# Mutating a minibinder against 8-amino-7-oxononanoate synthase

The starting design is a helical minibinder of 94 residues that sits against a helix and a neighbouring loop of bacterial 8-amino-7-oxononanoate synthase. All structures and binding effects described here are computed, not measured.

Target: MTPSNAAASLAALRQMRSEPELFERLHRHSRFFLTQAVEAGLDTGDSCDTPVIPCIVGDSIKTLKLSNALLARGINVNPILYPAVPEDQARLRFFVTSCHTEDQIRYTVKTTAEELALLEEGH

Starting binder: GDADDEDLRRQVLLVQLFNVLEALRNGDESPERRREALERHRDFLREAGREGAEDPEYREVLAFIADLLRDPGRWEDLDPFIRRFRRRFRRRRR

This is the structural model for those sequences.
């Protein structure tokens, strides 16, 4: 390890010591997000309690339409499409760190499920 | 209608190119690994070049990818390029 890597490791250890409540809250919010998404019927793939949670849509056009609809409602989420993932695995990728409260998580998940349902109805 | 579908297809292509750039940024720093990552997308990039839309942003991204293949020094420009394009693409979707 270079001296710069040793300094970076020390800084990381200080961060962990000074912000244990942040790490615990992020874990709780990640679990809450996943629970809400699964209950809403969203396809979260093989997710567990991580701060990055997919919503698999399975079609590139539909995924982009959903992303655009969410942006219009104040939710900025990026689509991940072929060739980065297989075409039938086109998805949104949510970063839980962008949600500061449980109410924001509920809004994000509810709005995503609502807009996806509208797209599935073809209107 | 049909015009909206064409615009969406164009946006899909831009997002796909953007996803390739993001994958390159997140890869290993070794020259061999960078080239290998770009090579994995060769067939897609070749087809994207043929579909080379009239969209100037599409051409700009493809030109930058070509520079990455030709010049190892261009890799230091990857993160700034991604940040600039993400901002522009977000504005365009409004």

Binder helix 1 supplies most of the interface. Its L8, Q11 and V12 meet the target helix between S60 and N68, while V15, Q16, N19 and V20 follow the target loop from P79 to P83. From helix 2, H41 and F44 reach the same loop, and from helix 4, R93 reaches the target helix. Each step mutates the binder and is compared with the running best, initially this design.

## Step 1: N19->S/R93->E

N19 hydrogen-bonds to the backbone of target P79 and L81. R93 hydrogen-bonds to target S67 and N68 and rests on L71. For this variant, predicted affinity falls relative to the running best.

S19 keeps the bond to target L81 but not P79, and E93 only grazes the target helix. The pose shifts, and binder Q16 loses its bond to target Y82. Both replacements may be too short to reach the old partners.

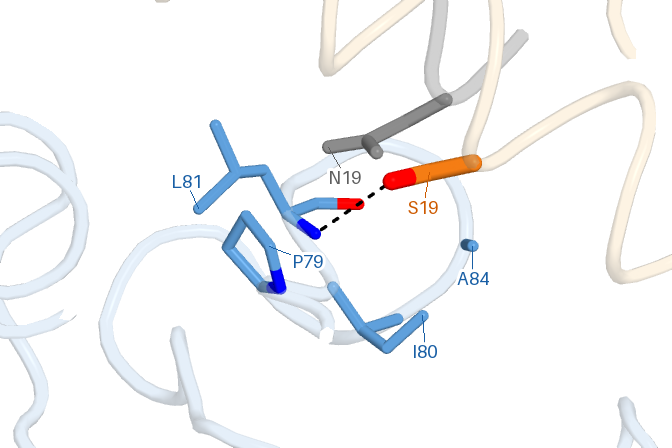
N19->S, with the old side chain gray, the new one orange, and target P79, I80, L81 and A84 blue. Throughout, dashed lines are the polar contacts of just the one model drawn; a bond that most other predictions lack is treated as absent in the text.

## Step 2: L8->K/R90->M

L8 lies against target I61, L64 and K65, whereas R90 only brushes target L71 and N76. With both mutations, modelled binding is sharply down.

No reliable pose emerges. Lysine plausibly suits this site poorly, bringing a positive charge to a hydrophobic patch beside target K65, although M90 may contribute.

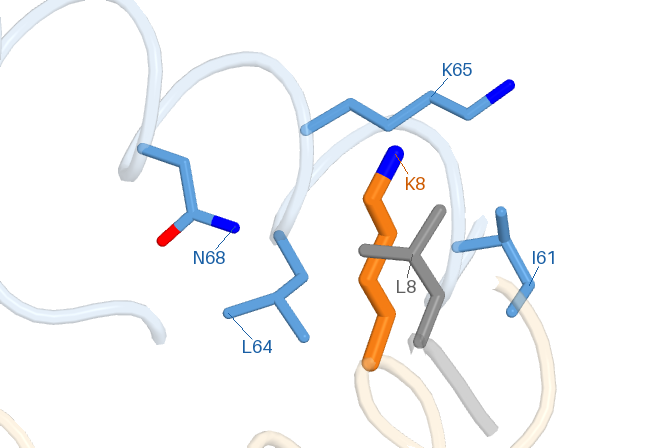
L8->K laid onto the earlier pose, beside target I61, L64, K65 and N68.

## Step 3: L8->V/R9->F

L8 covers target I61, L64 and K65, and its neighbour R9 skims I61. The variant is predicted to behave as a severely compromised binder.

Its placement is too uncertain to assign contacts. Valine has less reach than leucine and favors helices less, while phenylalanine removes a charge at the rim. Either could matter.

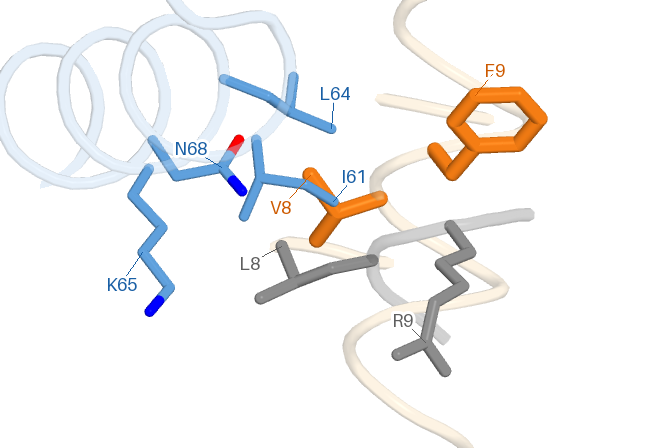
L8->V/R9->F laid onto the earlier pose, near target I61, L64, K65 and N68.

## Step 4: R9->Y/R93->K

R9 has only glancing contact with target I61, while R93 bonds to target S67 and N68. With these mutations installed, the binder is expected to prove far inferior.

The complex has no dependable geometry. Lysine keeps arginine's charge but lacks its broad, hydrogen-bonding guanidinium group, a possible cost that cannot be separated from that of Y9.

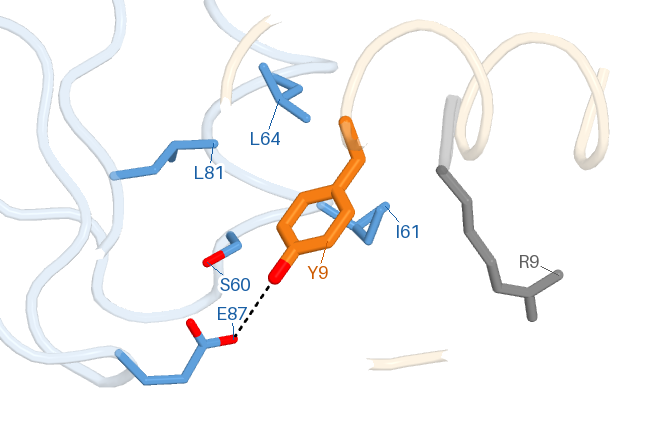
R9->Y with target S60, I61, L64, L81 and E87.

## Step 5: V15->I/F44->L

V15 nestles against target P79 and L81, and F44 against target Y82 and P83. The modelled interaction loses a great deal of strength against the running best.

No convincing binding mode remains. Although both mutations preserve hydrophobicity, isoleucine may crowd the loop, and leucine gives up a flat face suited to tyrosine and proline rings.

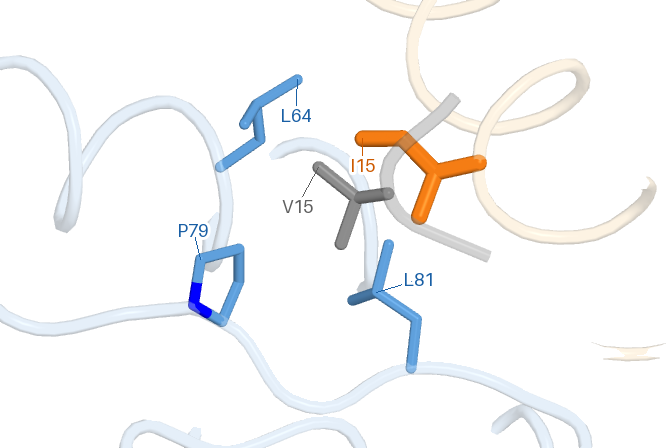
V15->I with target L64, P79 and L81.

## Step 6: N19->T/R90->Y

N19 bridges the backbone of target P79 and L81, and R90 lies at the fringe near target L71 and N76. For this variant, predicted affinity falls steeply.

T19 touches target A84 but makes neither backbone bond, and Y90 scarcely reaches target N78. Binder R93 also loses target L71 and the S67 backbone. Short, branched threonine probably cannot reproduce the geometry of asparagine's amide.

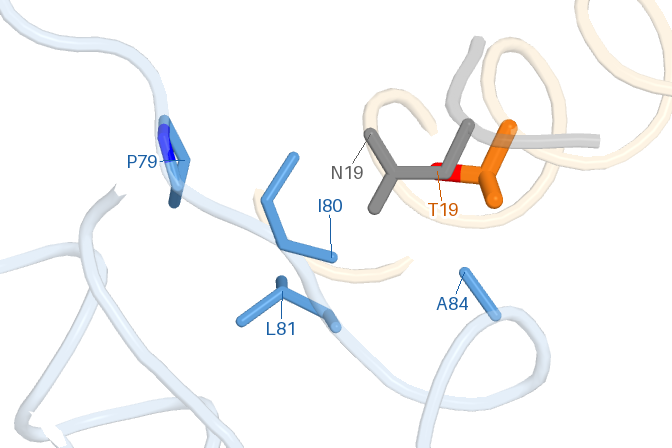
N19->T with target P79, I80, L81 and A84.

## Step 7: N19->R/R93->L

N19 holds the target loop by hydrogen bonds, as R93 holds the target helix. This pair sends computed binding far below the running best.

The variant cannot be placed with confidence. Arginine is probably too long for the space at position 19, and leucine's side chain cannot hydrogen-bond to target S67 or N68.

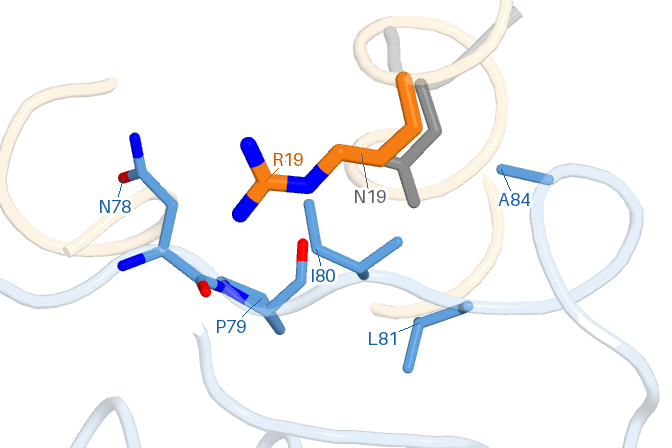
N19->R laid onto the earlier pose, beside target N78, P79, I80, L81 and A84.

## Step 8: H41->F/R92->L

H41 rests on target P83, and R92 has no lasting target contact. The variant is predicted to behave as an improved binder and becomes the running best.

F41 still covers target P83, L92 makes no steady contact, and binder R40 gains a hydrogen bond to the backbone of target A84. A nonpolar aromatic ring may suit proline better than histidine does, though an indirect benefit from L92 is also possible.

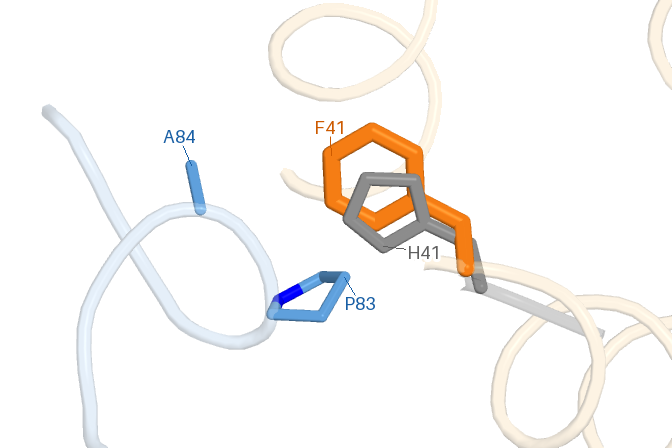
H41->F with target P83 and A84.

## Step 9: F41->M/R93->K

F41 now sits on target P83, while R93 bonds to target S67 and N68. With these mutations installed, the binder is expected to prove inferior.

M41 hardly meets target P83, K93 merely brushes target L71, and binder R40 loses its bond to target A84. This suggests that ring shape and guanidinium geometry offer more than hydrophobicity and charge alone.

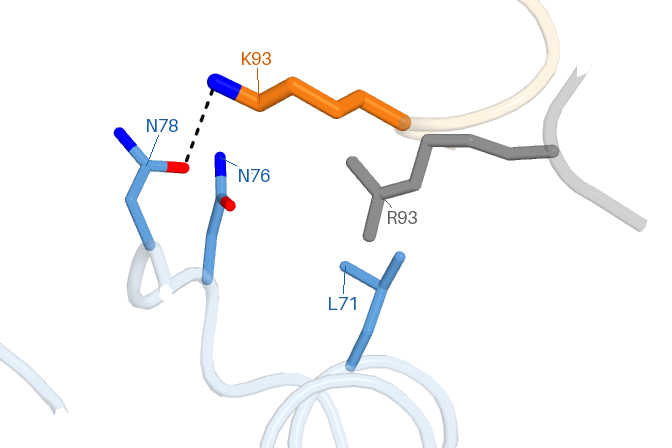
R93->K near target L71, N76 and N78, with the old binder laid onto the new pose.

## Step 10: Q16->W/R94->T

Q16 lies along target L81 and Y82 and bonds to the Y82 backbone. The terminal R94 has no steady target partner. The predicted interaction loses much of its strength.

No trustworthy pose is found. Tryptophan is the likelier cause, since it replaces a slender amide in the middle of the interface with a bulky ring system.

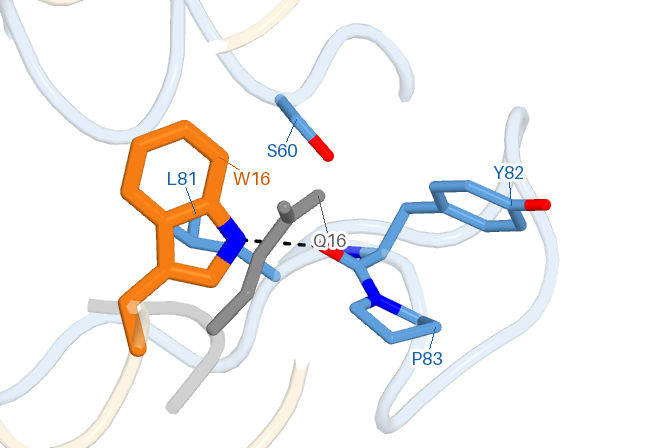
Q16->W with target S60, L81, Y82 and P83.

## Step 11: L8->I/N26->A

In the running best, L8 leans only on target K65, and N26 makes no persistent target contact. For this variant, predicted affinity rises, and both mutations are carried forward.

I8 meets target L64 as well as K65, while A26 remains out of contact. Isoleucine's branching may fit the target helix more closely, and alanine may steady binder helix 1. Their contributions cannot be separated.

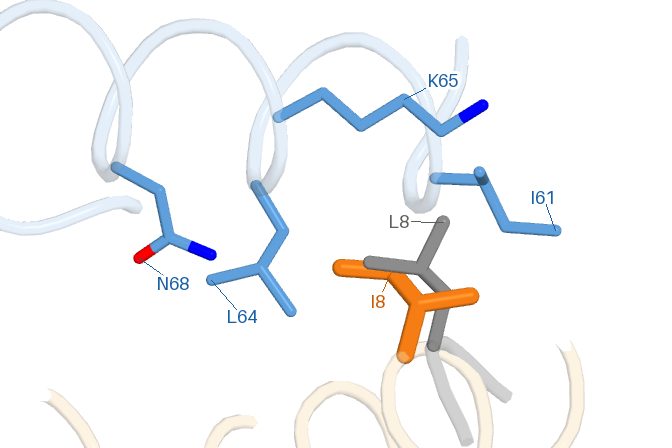
L8->I with target I61, L64, K65 and N68.

## Step 12: A48->K/L69->I

Neither A48 in helix 2 nor L69 in helix 3 consistently touches the target. With both mutated, modelled binding is down against the running best.

The new residues make no steady contact either, yet binder R40 and R93 lose their bonds to the backbone of target A84 and S67, respectively. Altered packing between the binder's helices could be responsible.

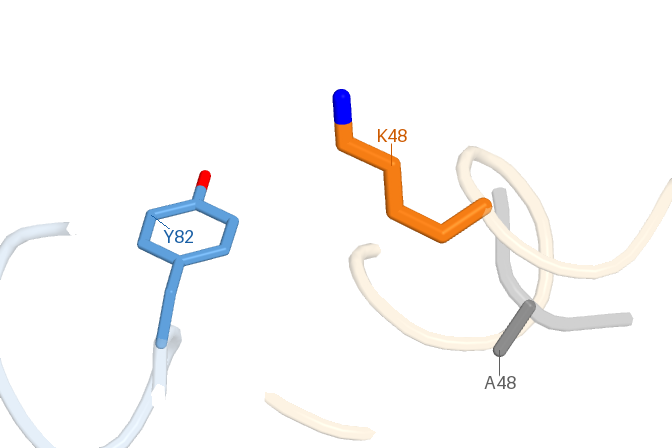
A48->K with target Y82.

## Step 13: N19->H/L38->I

N19 bonds to the backbone of target P79 and L81, while L38 in helix 2 has no regular target contact. The variant is predicted to behave as a compromised binder.

H19 lies against target I80, L81 and A84 and keeps the L81 bond. The P79 bond disappears, as does that from binder R40 to target A84, and I38 adds no contact. Extra packing apparently fails to repay the lost hydrogen bonds.

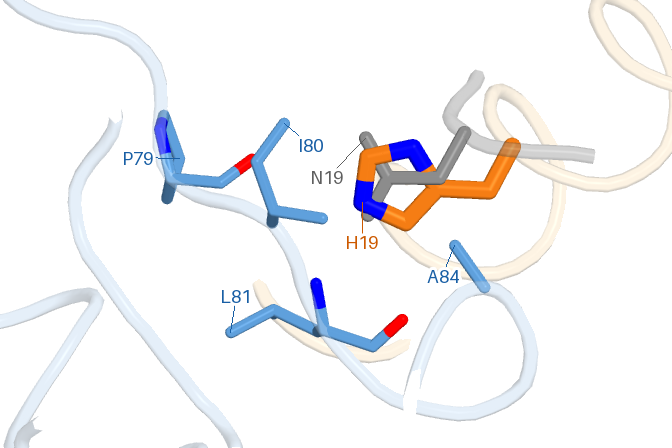
N19->H with target P79, I80, L81 and A84.

## Step 14: D4->A/N19->H

The loop-bonding N19 again becomes histidine, now alongside a mutation at D4, which has no steady target contact. With this pair installed, the binder is expected to prove inferior.

A4 stays out of contact. H19 spreads onto target P83 but again misses the P79 bond. Binder Q16 and R40 lose their bonds to the loop, and F44 leaves target P83. The recurrence points toward histidine as a poor fit.

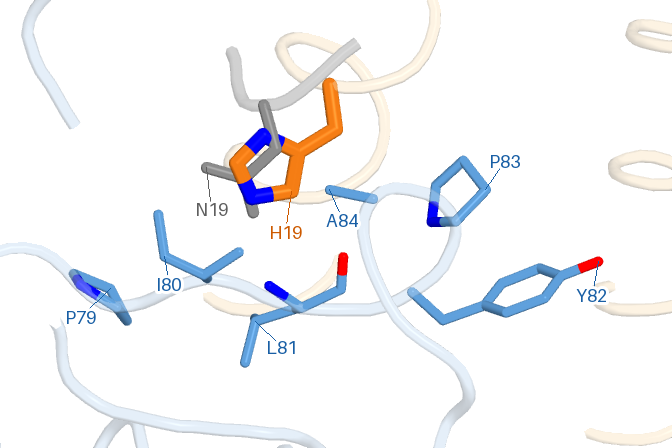
N19->H beside the target loop from P79 to A84.

## Step 15: R25->Y/R46->E

R25 in helix 1 and R46 in helix 2 both lack stable target contacts. The computed interaction loses strength against the running best.

Y25 just grazes target P3, and E46 finds no partner. The binder becomes more negative, but the contacts do not explain the result.

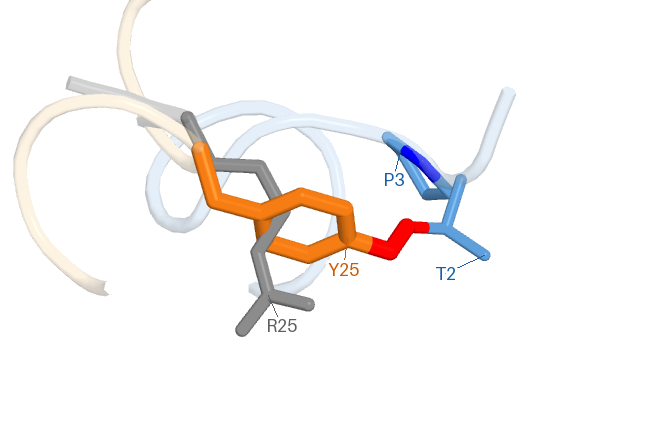
R25->Y with target T2 and P3.

## Step 16: Q16->Y/E22->Q

Q16 contacts target L81 and Y82, bonding to the latter's backbone. E22, further along helix 1, has no lasting target contact. For this variant, predicted affinity falls sharply.

The pose is unresolved. As with tryptophan, an aromatic ring at position 16 may be too bulky and unable to replace the amide's bond, though neither is tested alone.

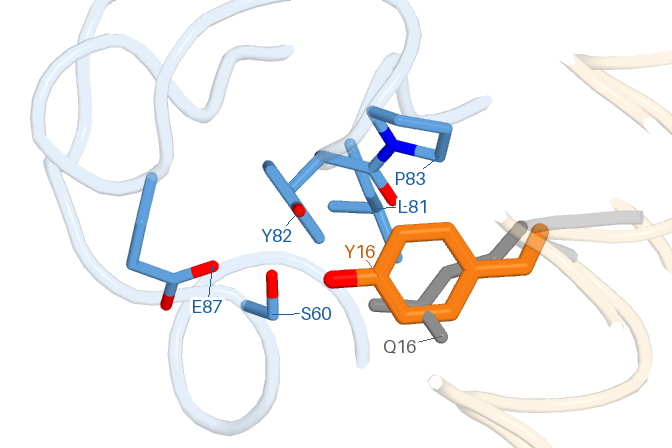
Q16->Y laid onto the earlier pose, near target S60, L81, Y82, P83 and E87.

## Step 17: V15->L/N19->H

V15 and N19 both engage target P79 and L81, by packing and hydrogen bonding respectively. With both replaced, modelled binding is far down.

L15 keeps valine's partners, and H19 again lacks the P79 bond. Binder R40 and R93 lose their bonds to the target backbone, and F44 trades target P83 for E87. A new salt bridge from binder D5 to target K65 does not compensate. Two enlarged residues a helical turn apart probably crowd the loop.

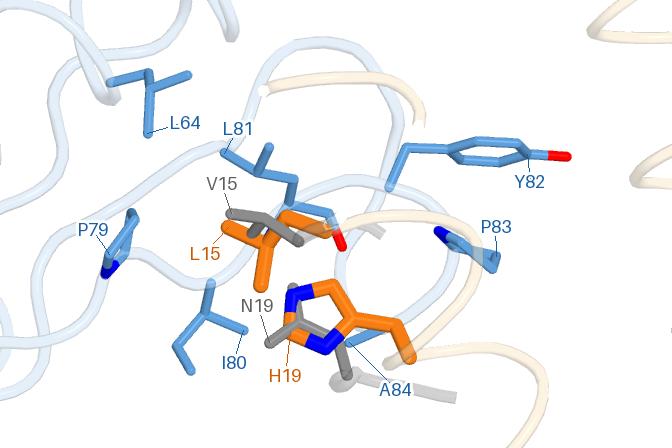
V15->L/N19->H with target L64 and the loop from P79 to A84.

## Step 18: G1->S/N19->Q

G1 has no steady target contact, while N19 spans the backbone of target P79 and L81. The variant is predicted to behave as a compromised binder.

S1 gains no contact. Q19 bonds to target L81 and touches A84 but loses the P79 bond, and binder Q11, V15 and R93 also shed contacts. Glutamine keeps the amide, so its extra length is the likely problem.

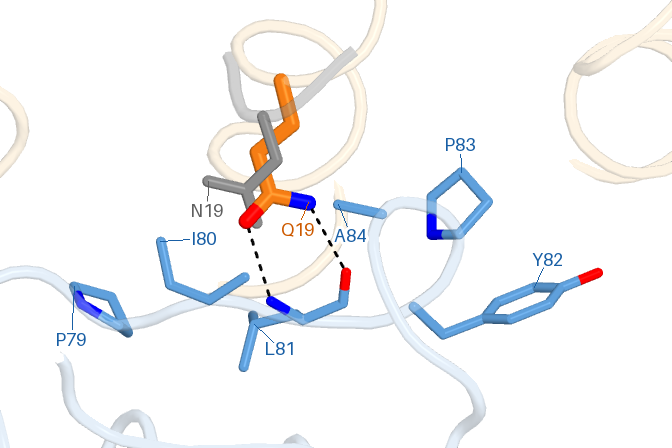
N19->Q beside the target loop from P79 to A84.

## Step 19: I8->V/R93->K

I8 rests on target L64 and K65, while R93 bonds to target S67 and N68 and lies against L71. With these mutations installed, the binder is expected to prove inferior.

V8 retains only target K65, K93 hardly reaches target S67 and N68, and binder R40 loses its bond to target A84. Both substitutions are conservative, but each appears to sacrifice useful reach.

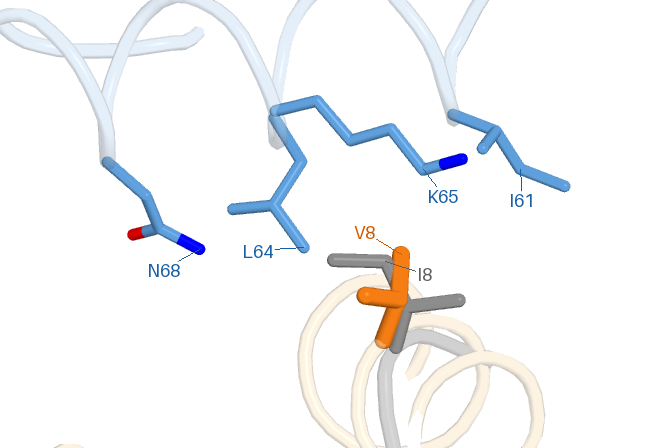
I8->V with target I61, L64, K65 and N68.

## The resulting design: L8->I/N26->A/H41->F/R92->L

The overall best is the design from step 11, which includes the mutations from step 8. It is predicted to bind far better than the start, with a confidently modelled interface.

Final binder: GDADDEDIRRQVLLVQLFNVLEALRAGDESPERRREALERFRDFLREAGREGAEDPEYREVLAFIADLLRDPGRWEDLDPFIRRFRRRFRRLRR

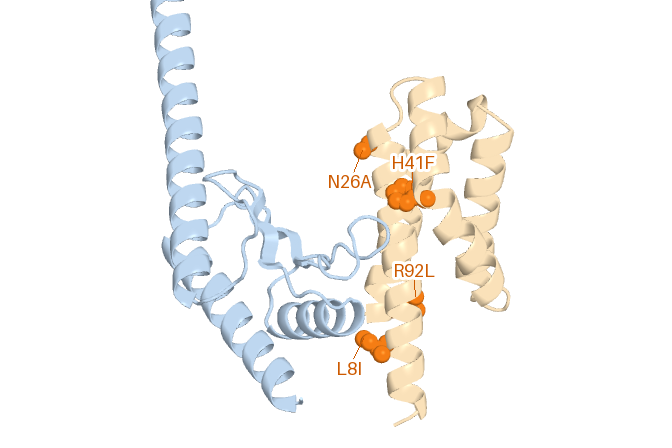
The final complex, with the target pale blue, the binder pale orange and the side chains that differ from the start as orange spheres.

## What this target wants from a binder

Along the target helix, the predictions favor aliphatic packing flanked by hydrogen bonds. Binder I8 and V12 together cover target S60, I61, L64 and K65. Binder Q11 bonds to target N68, and R93 to both S67 and N68. Every variant that replaces R93, even with lysine, fares worse.

Along the target loop, they favor compact side chains and bonds to the backbone: valines at binder positions 15 and 20, glutamine at 16 for target Y82, asparagine at 19 for target P79 and L81, and arginine at 40 for target A84. Aromatic rings suit binder positions 41 and 44, where phenylalanines meet target P83 and, for F44, Y82.

Because the mutations come in pairs, preferences at single positions remain inferences. Within that limit, the predictions argue against valine or lysine at binder position 8, added bulk at 15 or 16, any of the tested replacements for N19, and loss of the rings at 41 or 44. They favor preserving the hydrogen bonds to the target backbone over trading them for extra packing.